# A helical minibinder against SrrA

## The starting design and its site

The target was transcriptional regulatory protein SrrA from an uncultured Oscillibacter species, and the sequence used may represent one domain of it.

Target sequence: MMELVSRVRALLRRAGQGAQRRTLSCGAVTLDHDRHEVRVSDQPVSLTLKEYDLLHFLVRNPGMVFTREKLLSDVWGYDYEGGTRTVDVHVQTLRQKLGESAKIIQTVRGVGYRAGEGRT

Starting binder, 68 residues: SYENMSRSEQEAYRRQKIKETKAEIKTIKDFIKNLKAQGEEDEDNRYDIELMKSYLKEAKAELRQLQQ

Predicted complex (target, then binder):
């Protein structure tokens, strides 16, 4: 009984959280999660599924620093057998596709990555 | 799993991994070129260049292993 109530509460939190995060923005970058679409200054940008998932994960948690290991497990999954190099290569690809908005993806040297509006 | 594959399936898997690793090497080389073009005086660019150089070394080693 208690586990079912906990599961129902978790589902309700996710539904409410999902509605609040259907459209996310960070600087000039906007994400439409229902359509898996990204725009930079209102211009569409074509991302692969994993490029989108990585960007979305960072932007939905603004200011939080994630290690490469955490990003790998949460974005690629616990059973993904590739290495953390995959994360860094995807970050570089995202930065190239985001152009001048690449600054929203910040490297925290020795730790990992975070999303935030860049510094001038 | 790999060990449950036939010999023919194992060879196809290896050929696909070679193709993927070669593509990654090209991608990393392109990143290094583009970062250098943005200016090596930028400390963050230098950091990214050195990181990509280390990954290039790793990917080349993986390719050599696959091609043995």
């Amino acid at each position: 009984m208690m586990e079912l109530v906990s599961r129902v509460r978790a589902l309700l939190r996710r539904a409410g959280q999902g509605a609040q995060r259907r459209t996310l923005s960070c600087g000039a970058v906007t994400l439409d999660h229902d359509r898996h679409e990204v725009r930079v200054s209102d211009q569409p940008v074509s991302l692969t599924l994993k490029e989108y998932d990585l960007l979305h994960f960072l932007v939905r948690n603004p200011g939080m620093v994630f290690t490469r290991e955490k990003l790998l497990s949460d974005v690629w999954g616990y059973d993904y057998e590739g290495g953390t190099r995959t994360v860094d290569v995807h970050v570089q690809t995202l930065r190239q596709k985001l152009g001048e908005s690449a600054k929203i993806i910040q490297t925290v040297r020795g730790v990992g990555y975070r999303a935030g509006e860049g510094r001038t | 799993s790999y060990e449950n594959m036939s010999r023919s399936e194992q060879e196809a898997y290896r050929r696909q991994k070679i193709k993927e690793t070669k593509a990654e090497i090209k991608t990393i080389k392109d990143f290094i070129k583009n970062l250098k073009a943005q200016g090596e005086e930028d400390e963050d660019n230098r950091y990214d260049i050195e990181l990509m150089k280390s990954y290039l070394k790793e990917a080349k080693a993986e390719l050599r292993q696959l091609q043995q």

All structures and binding outcomes described here are computational estimates, and none was measured in an experiment.

The binder began with two helices laid against a largely helical face of the target. On its first helix, F31 rested against target V89, Q92, T93 and Q96, while E24 formed a salt bridge with target R85. On its second helix, L51, M52 and Y55 gathered around target D88, with M52 also reaching Q92 and Y55 reaching R85.

Charged pairs flanked this centre. Binder E58 and E62 paired with target R85, and binder D48 paired with target R95 while hydrogen bonding to Q92. Binder E43 and D44 formed salt bridges with R109 in a target loop, and binder Y47 lay against target T107 and R109.

Each variant was made from the working design, meaning the best design up to that point, and was compared with it. Mutations always refer to binder residues.

## The centre, around target D88 and Q92

Y55H replaced the second-helix tyrosine that leaned on target R85 and D88 and hydrogen bonded to D88. Computed binding went up by a large margin, and this variant became the working design. Histidine made the same contacts as tyrosine, hydrogen bond included. Elsewhere, binder E24 settled against target R85 and binder I28 against V89, while binder D48 lost its hydrogen bond to Q92. The smaller ring may have let the helices seat differently in this particular background, but the contacts at position 55 do not explain the gain.

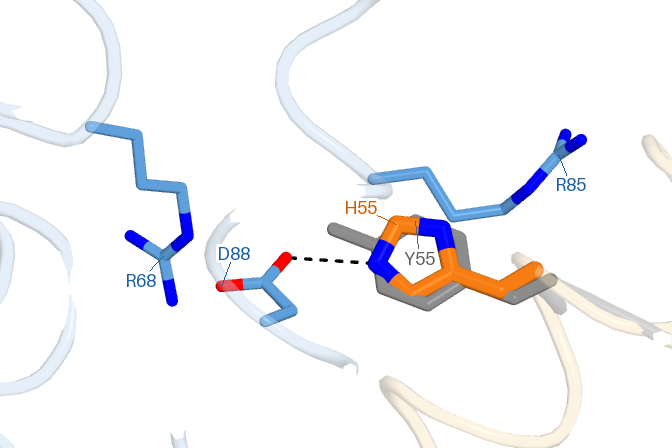
Y55H beside target R68, R85 and D88, with the old side chain in gray, the new one in orange and target residues in blue. In every panel, a dashed line is a polar contact in that particular model; a bond that most other predictions lack is treated as absent in the text.

L35V shortened a first-helix leucine that only grazed target Q92. The predicted effect was negative, so leucine stayed. Valine made no lasting contact with the target, and binder F31 lost its hold on T93, although binder T27 came against V89. Leucine's extra reach may have helped support this edge of the interface. Valine also branches close to the backbone, which generally suits a helix less well.

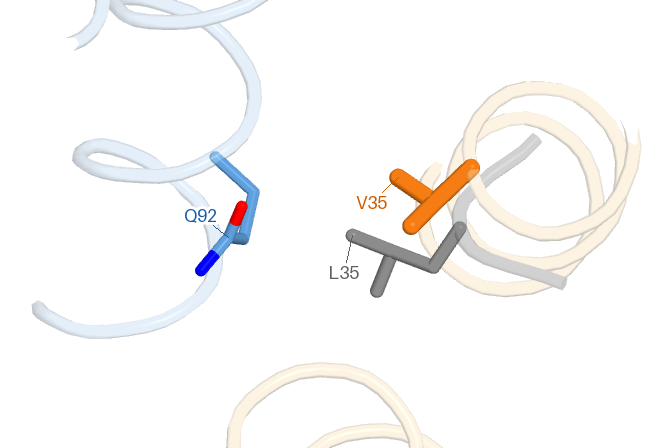
L35V and target Q92.

L51V made the same substitution on the second helix, where leucine sat against target D88. This variant was predicted to bind about as tightly as the working design and was not kept. Valine still reached D88, though the contacts of binder E24 with R85 and of I28 with V89 loosened. The shorter hydrocarbon side chain was apparently enough at this position.

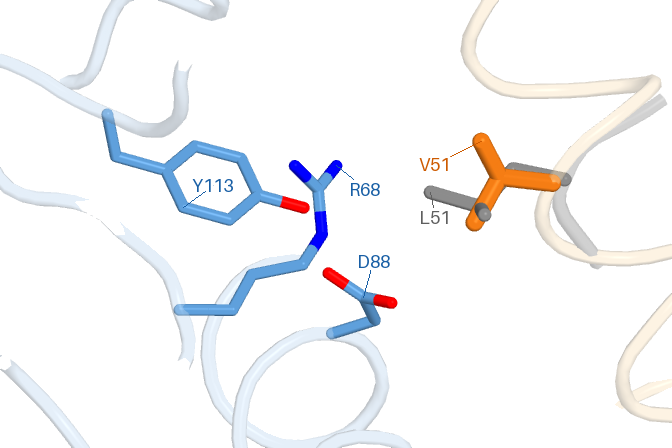
L51V with target R68, D88 and Y113.

## Target R109 and the second helix

D44N removed the charge from an aspartate that formed a salt bridge with target R109. Computed binding held steady, and the working design kept D44. Asparagine, similar in shape but neutral, only brushed the arginine. The salt bridge probably contributed little, as is common for charge pairs that water can reach.

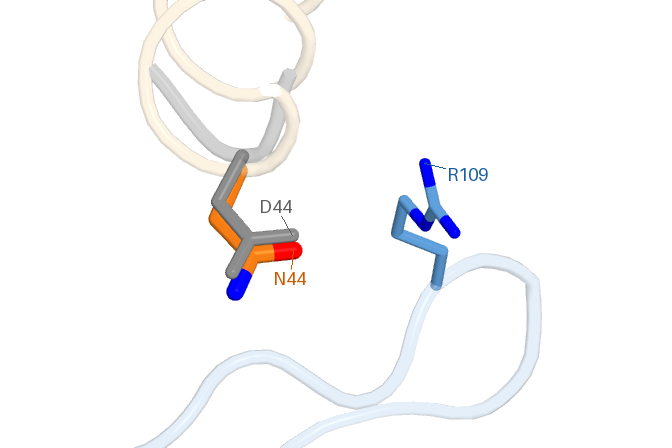
D44N next to target R109.

E43L changed the neighbouring glutamate, which both lay against target R109 and paired with its charge. The predicted effect was neutral, and the mutation was set aside. Leucine made only a marginal contact with R109. This suggested that the glutamate was dispensable too, at least with binder D44 still present.

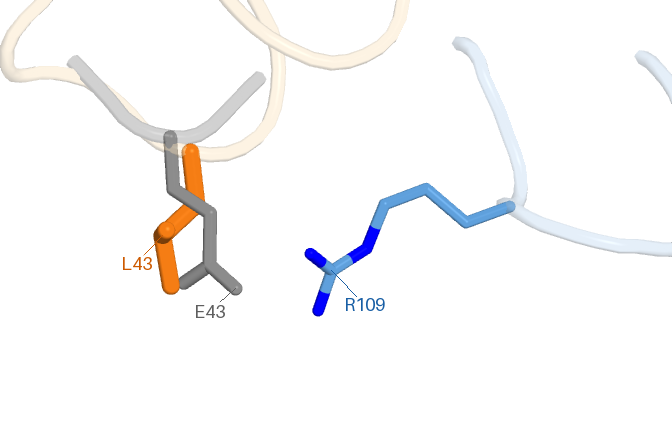
E43L and target R109.

M52L altered a central methionine that touched target D88 and Q92. There was no appreciable change in predicted binding, so methionine remained. Leucine stayed against Q92 but no longer met D88. Binder L51 and H55 still covered D88, which may be why the loss was tolerated.

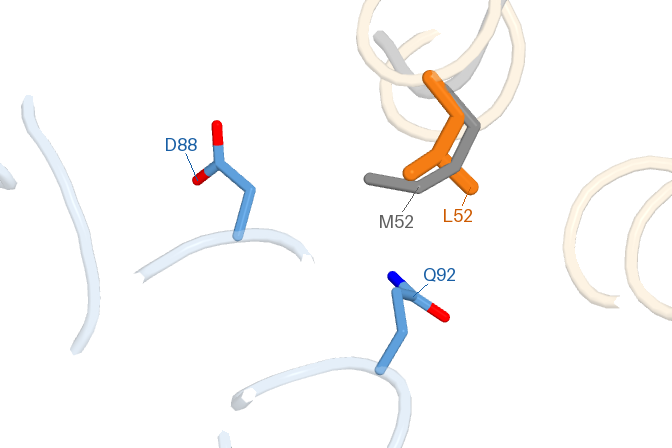
M52L with target D88 and Q92.

## Around target R95, T107 and R109

D48Y put an aromatic ring in place of the aspartate that formed a salt bridge with target R95. Computed binding stayed roughly level, and tyrosine was not adopted. It lay against target R95 and T107 and hydrogen bonded to T107, but the salt bridge was gone and binder M52 lost contact with Q92. The gains and losses plausibly cancelled.

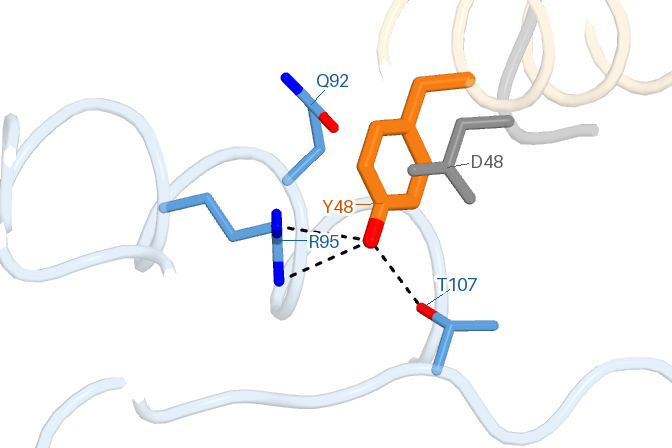
D48Y among target Q92, R95 and T107.

E43P returned to the glutamate that rested on target R109 and paired with it. The variant was predicted to bind neither more tightly nor more weakly, and E43 was retained. Proline made little contact with R109, and binder E24 no longer lay against R85. Proline disrupts the middle of a helix but is often accepted near the start, where this residue sat. As with leucine, losing this salt bridge seemed to cost little.

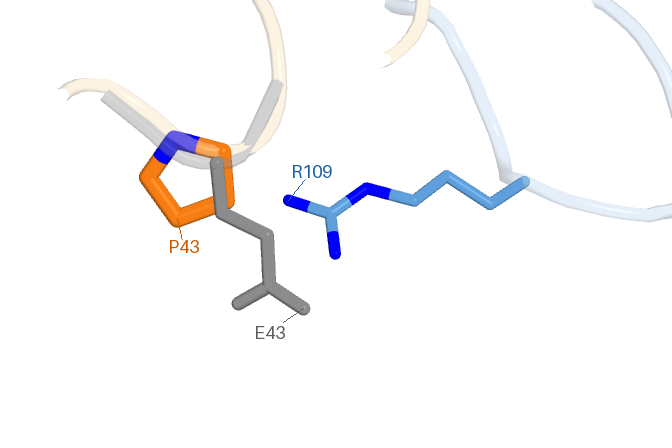
E43P beside target R109.

D48E lengthened the aspartate paired with target R95 by one methylene group. The predicted effect was positive, and the variant, now Y55H+D48E, became the working design. Glutamate kept the R95 salt bridge and added hydrogen bonds to target Q92 and T107, although binder E24 stopped lying against R85. The likely advantage was reach combined with charge. Aspartate had offered the salt bridge and tyrosine the bond to T107, whereas glutamate supplied both and engaged Q92 as well.

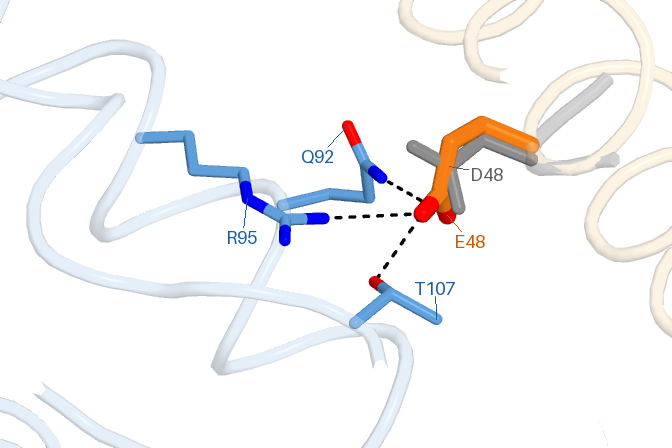
D48E with target Q92, R95 and T107.

## The outer side of the second helix

K60R exchanged one basic residue for another at a position with no persistent target contact. Predicted binding was essentially unchanged, and lysine stayed. Arginine did not engage the target either, so the swap presumably left the interface with nothing to gain or lose.

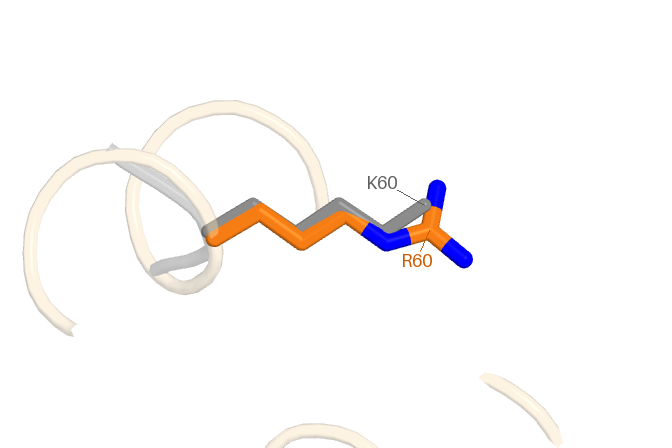
K60R, with no target residue near enough to be drawn.

## The first helix against target V89, T93 and Q96

F31I replaced the phenylalanine that, in the working design, lay across target Q92, T93 and Q96. This variant was predicted to bind more tightly, and Y55H+D48E+F31I became the working design. Isoleucine sat against V89, Q92 and T93. Nearby, binder N34 gained a hydrogen bond to Q96 and binder L35 closed onto Q92. Further off, binder E24 came back against R85, while E43 stopped lying against R109 and E58 lost its salt bridge with R85. The bulky ring had probably held the first helix slightly away, and a smaller aliphatic side chain let its neighbours reach the target.

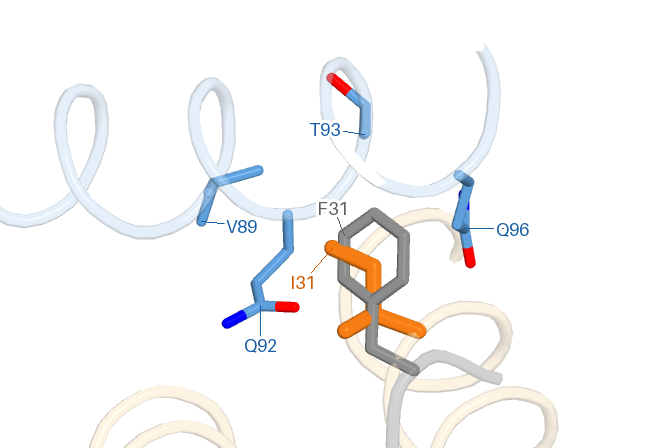
F31I against target V89, Q92, T93 and Q96.

I31L swapped that isoleucine, in contact with target V89, Q92 and T93, for its isomer. The predicted effect was negligible, and isoleucine was kept. Leucine held Q92 and T93 but gave up V89, while binder E48 nestled against Q92. Moderate size and aliphatic character therefore seemed to matter more than the exact branching or the V89 contact.

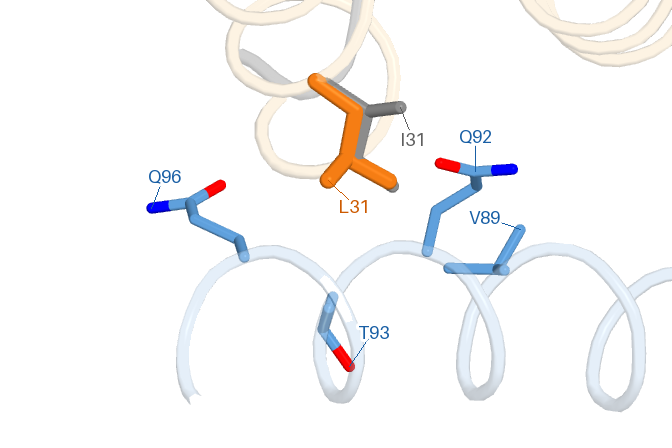
I31L with target V89, Q92, T93 and Q96.

D30N neutralised a first-helix aspartate that just skimmed target Q96. Computed binding moved neither up nor down to any real degree, so D30 remained. Asparagine was equally peripheral, and the charge here probably mattered little beside an uncharged glutamine.

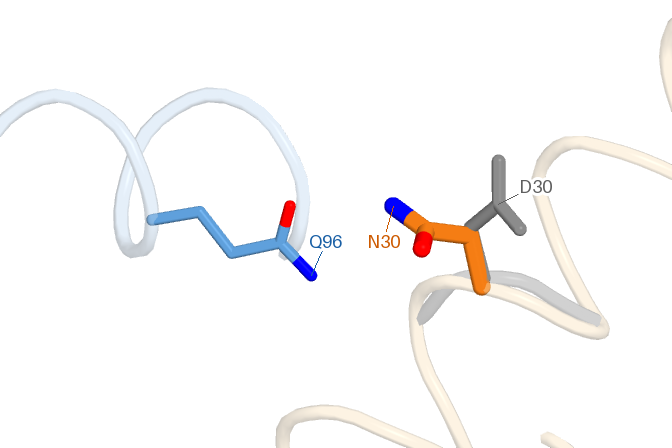
D30N near target Q96.

## The flanking arginines, target R85 and R109

H55Y restored the original tyrosine in place of the histidine that touched target R85 and D88 and hydrogen bonded to D88. The variant was predicted to bind about as well as the working design, which kept histidine. Tyrosine again made the same contacts. Binder E58 regained its salt bridge with R85, while E24 eased away from R85 and L35 from Q92. The large early benefit of histidine thus appeared to depend on context: with E48 and I31 in place, either ring served. The contacts do not show why.

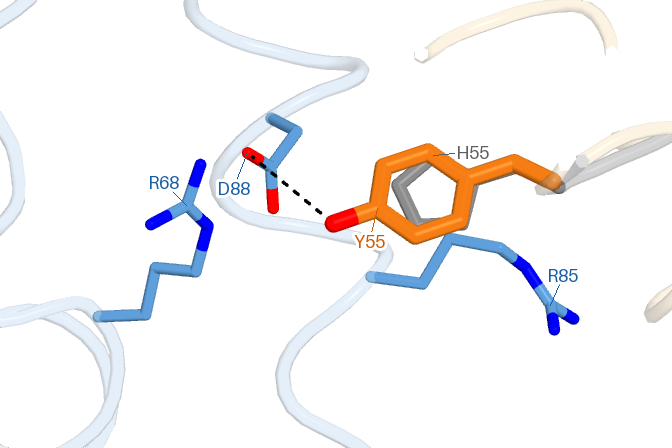
H55Y with target R68, R85 and D88.

T21L introduced a larger, hydrophobic side chain at a first-helix threonine that had no regular contact with the target. Computed binding remained much the same, and the mutation was not carried forward. Leucine reached just to the edge of target R85, probably burying too little surface to matter.

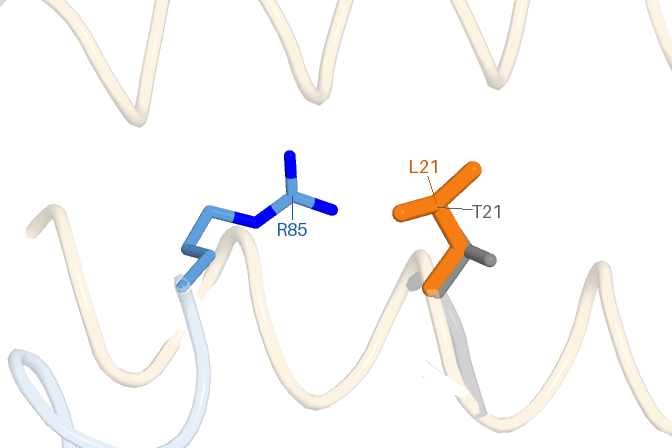
T21L and target R85.

Y47R placed a positive charge where tyrosine had rested against target R109. The predicted effect was again neutral, and Y47 stayed. The new arginine still lay alongside R109, bringing like charges close together, and binder E43 and D44 both lost their salt bridges to it. Arginines can stack despite their charge, which may have preserved some contact. Together with the mutations at 43 and 44, this suggested that charge pairing with R109 contributed little.

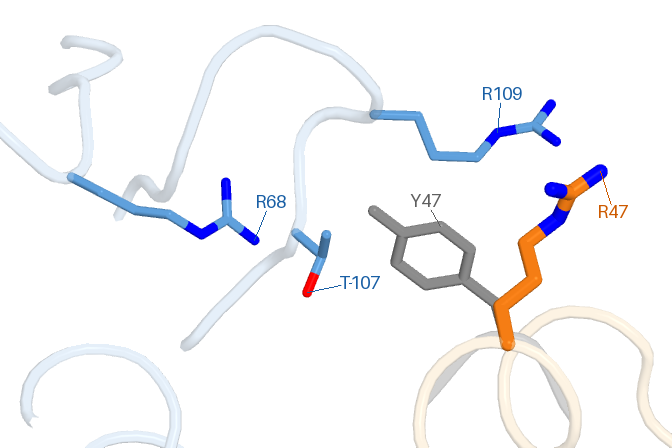
Y47R with target R68, T107 and R109.

E58A trimmed a second-helix glutamate that by then had only a faint contact with target R85. Predicted binding showed no clear shift, and glutamate was retained. Alanine was just as marginal. Binder E24 and E62 already paired with R85 in the working design, so another acid was probably redundant.

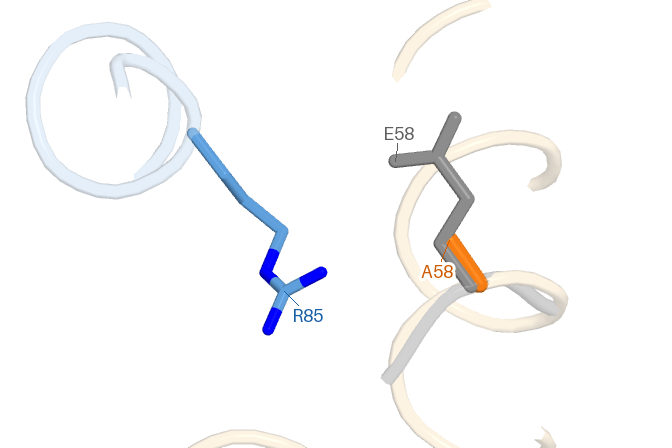
E58A next to target R85.

## The resulting complex

The best design overall was Y55H+D48E+F31I. It was predicted to bind far more tightly than the starting design, and its interface was modelled with confidence.

Final binder sequence: SYENMSRSEQEAYRRQKIKETKAEIKTIKDIIKNLKAQGEEDEDNRYEIELMKSHLKEAKAELRQLQQ

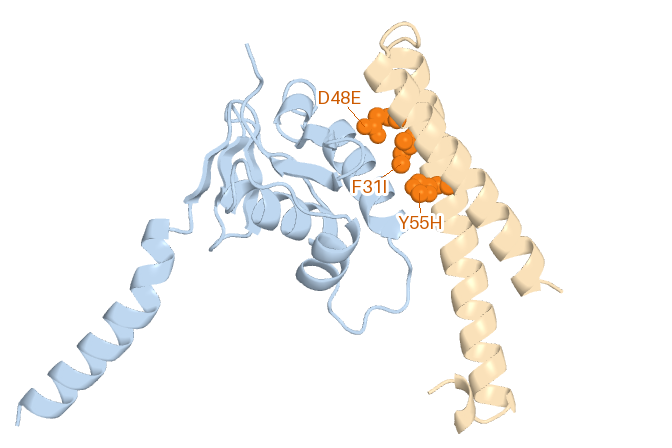
The whole final complex, with the target in pale blue, the binder in pale orange and the side chains that differ from the start as orange spheres.

## What SrrA wants from a binder

The predictions favored a close fit along the target helix running from R85 to Q96. On the binder's first helix, that meant a medium aliphatic residue at 31, either isoleucine or leucine, with leucine at 35 against target Q92. In the best design, binder I28 covered V89 and N34 hydrogen bonded to Q96. Phenylalanine at 31 and valine at 35 were the choices to avoid.

On the second helix, the predictions favored glutamate at 48, long enough to link target Q92, R95 and T107 while keeping its charge. Aspartate and tyrosine did less well there. Position 55 suited a ring able to hydrogen bond to target D88, with histidine far ahead of tyrosine in the starting background and level with it later. Positions 51 and 52 held hydrophobic side chains and tolerated valine and leucine, respectively.

Binder E24 and E62 paired with target R85 but were never mutated, so their importance is untested. The salt bridges to target R109 could be lost with little predicted cost, and the mutations tried at peripheral positions 21, 30, 58 and 60 made no appreciable difference. Overall, the predictions favored adjusting side-chain size and reach around target Q92 over altering the rim.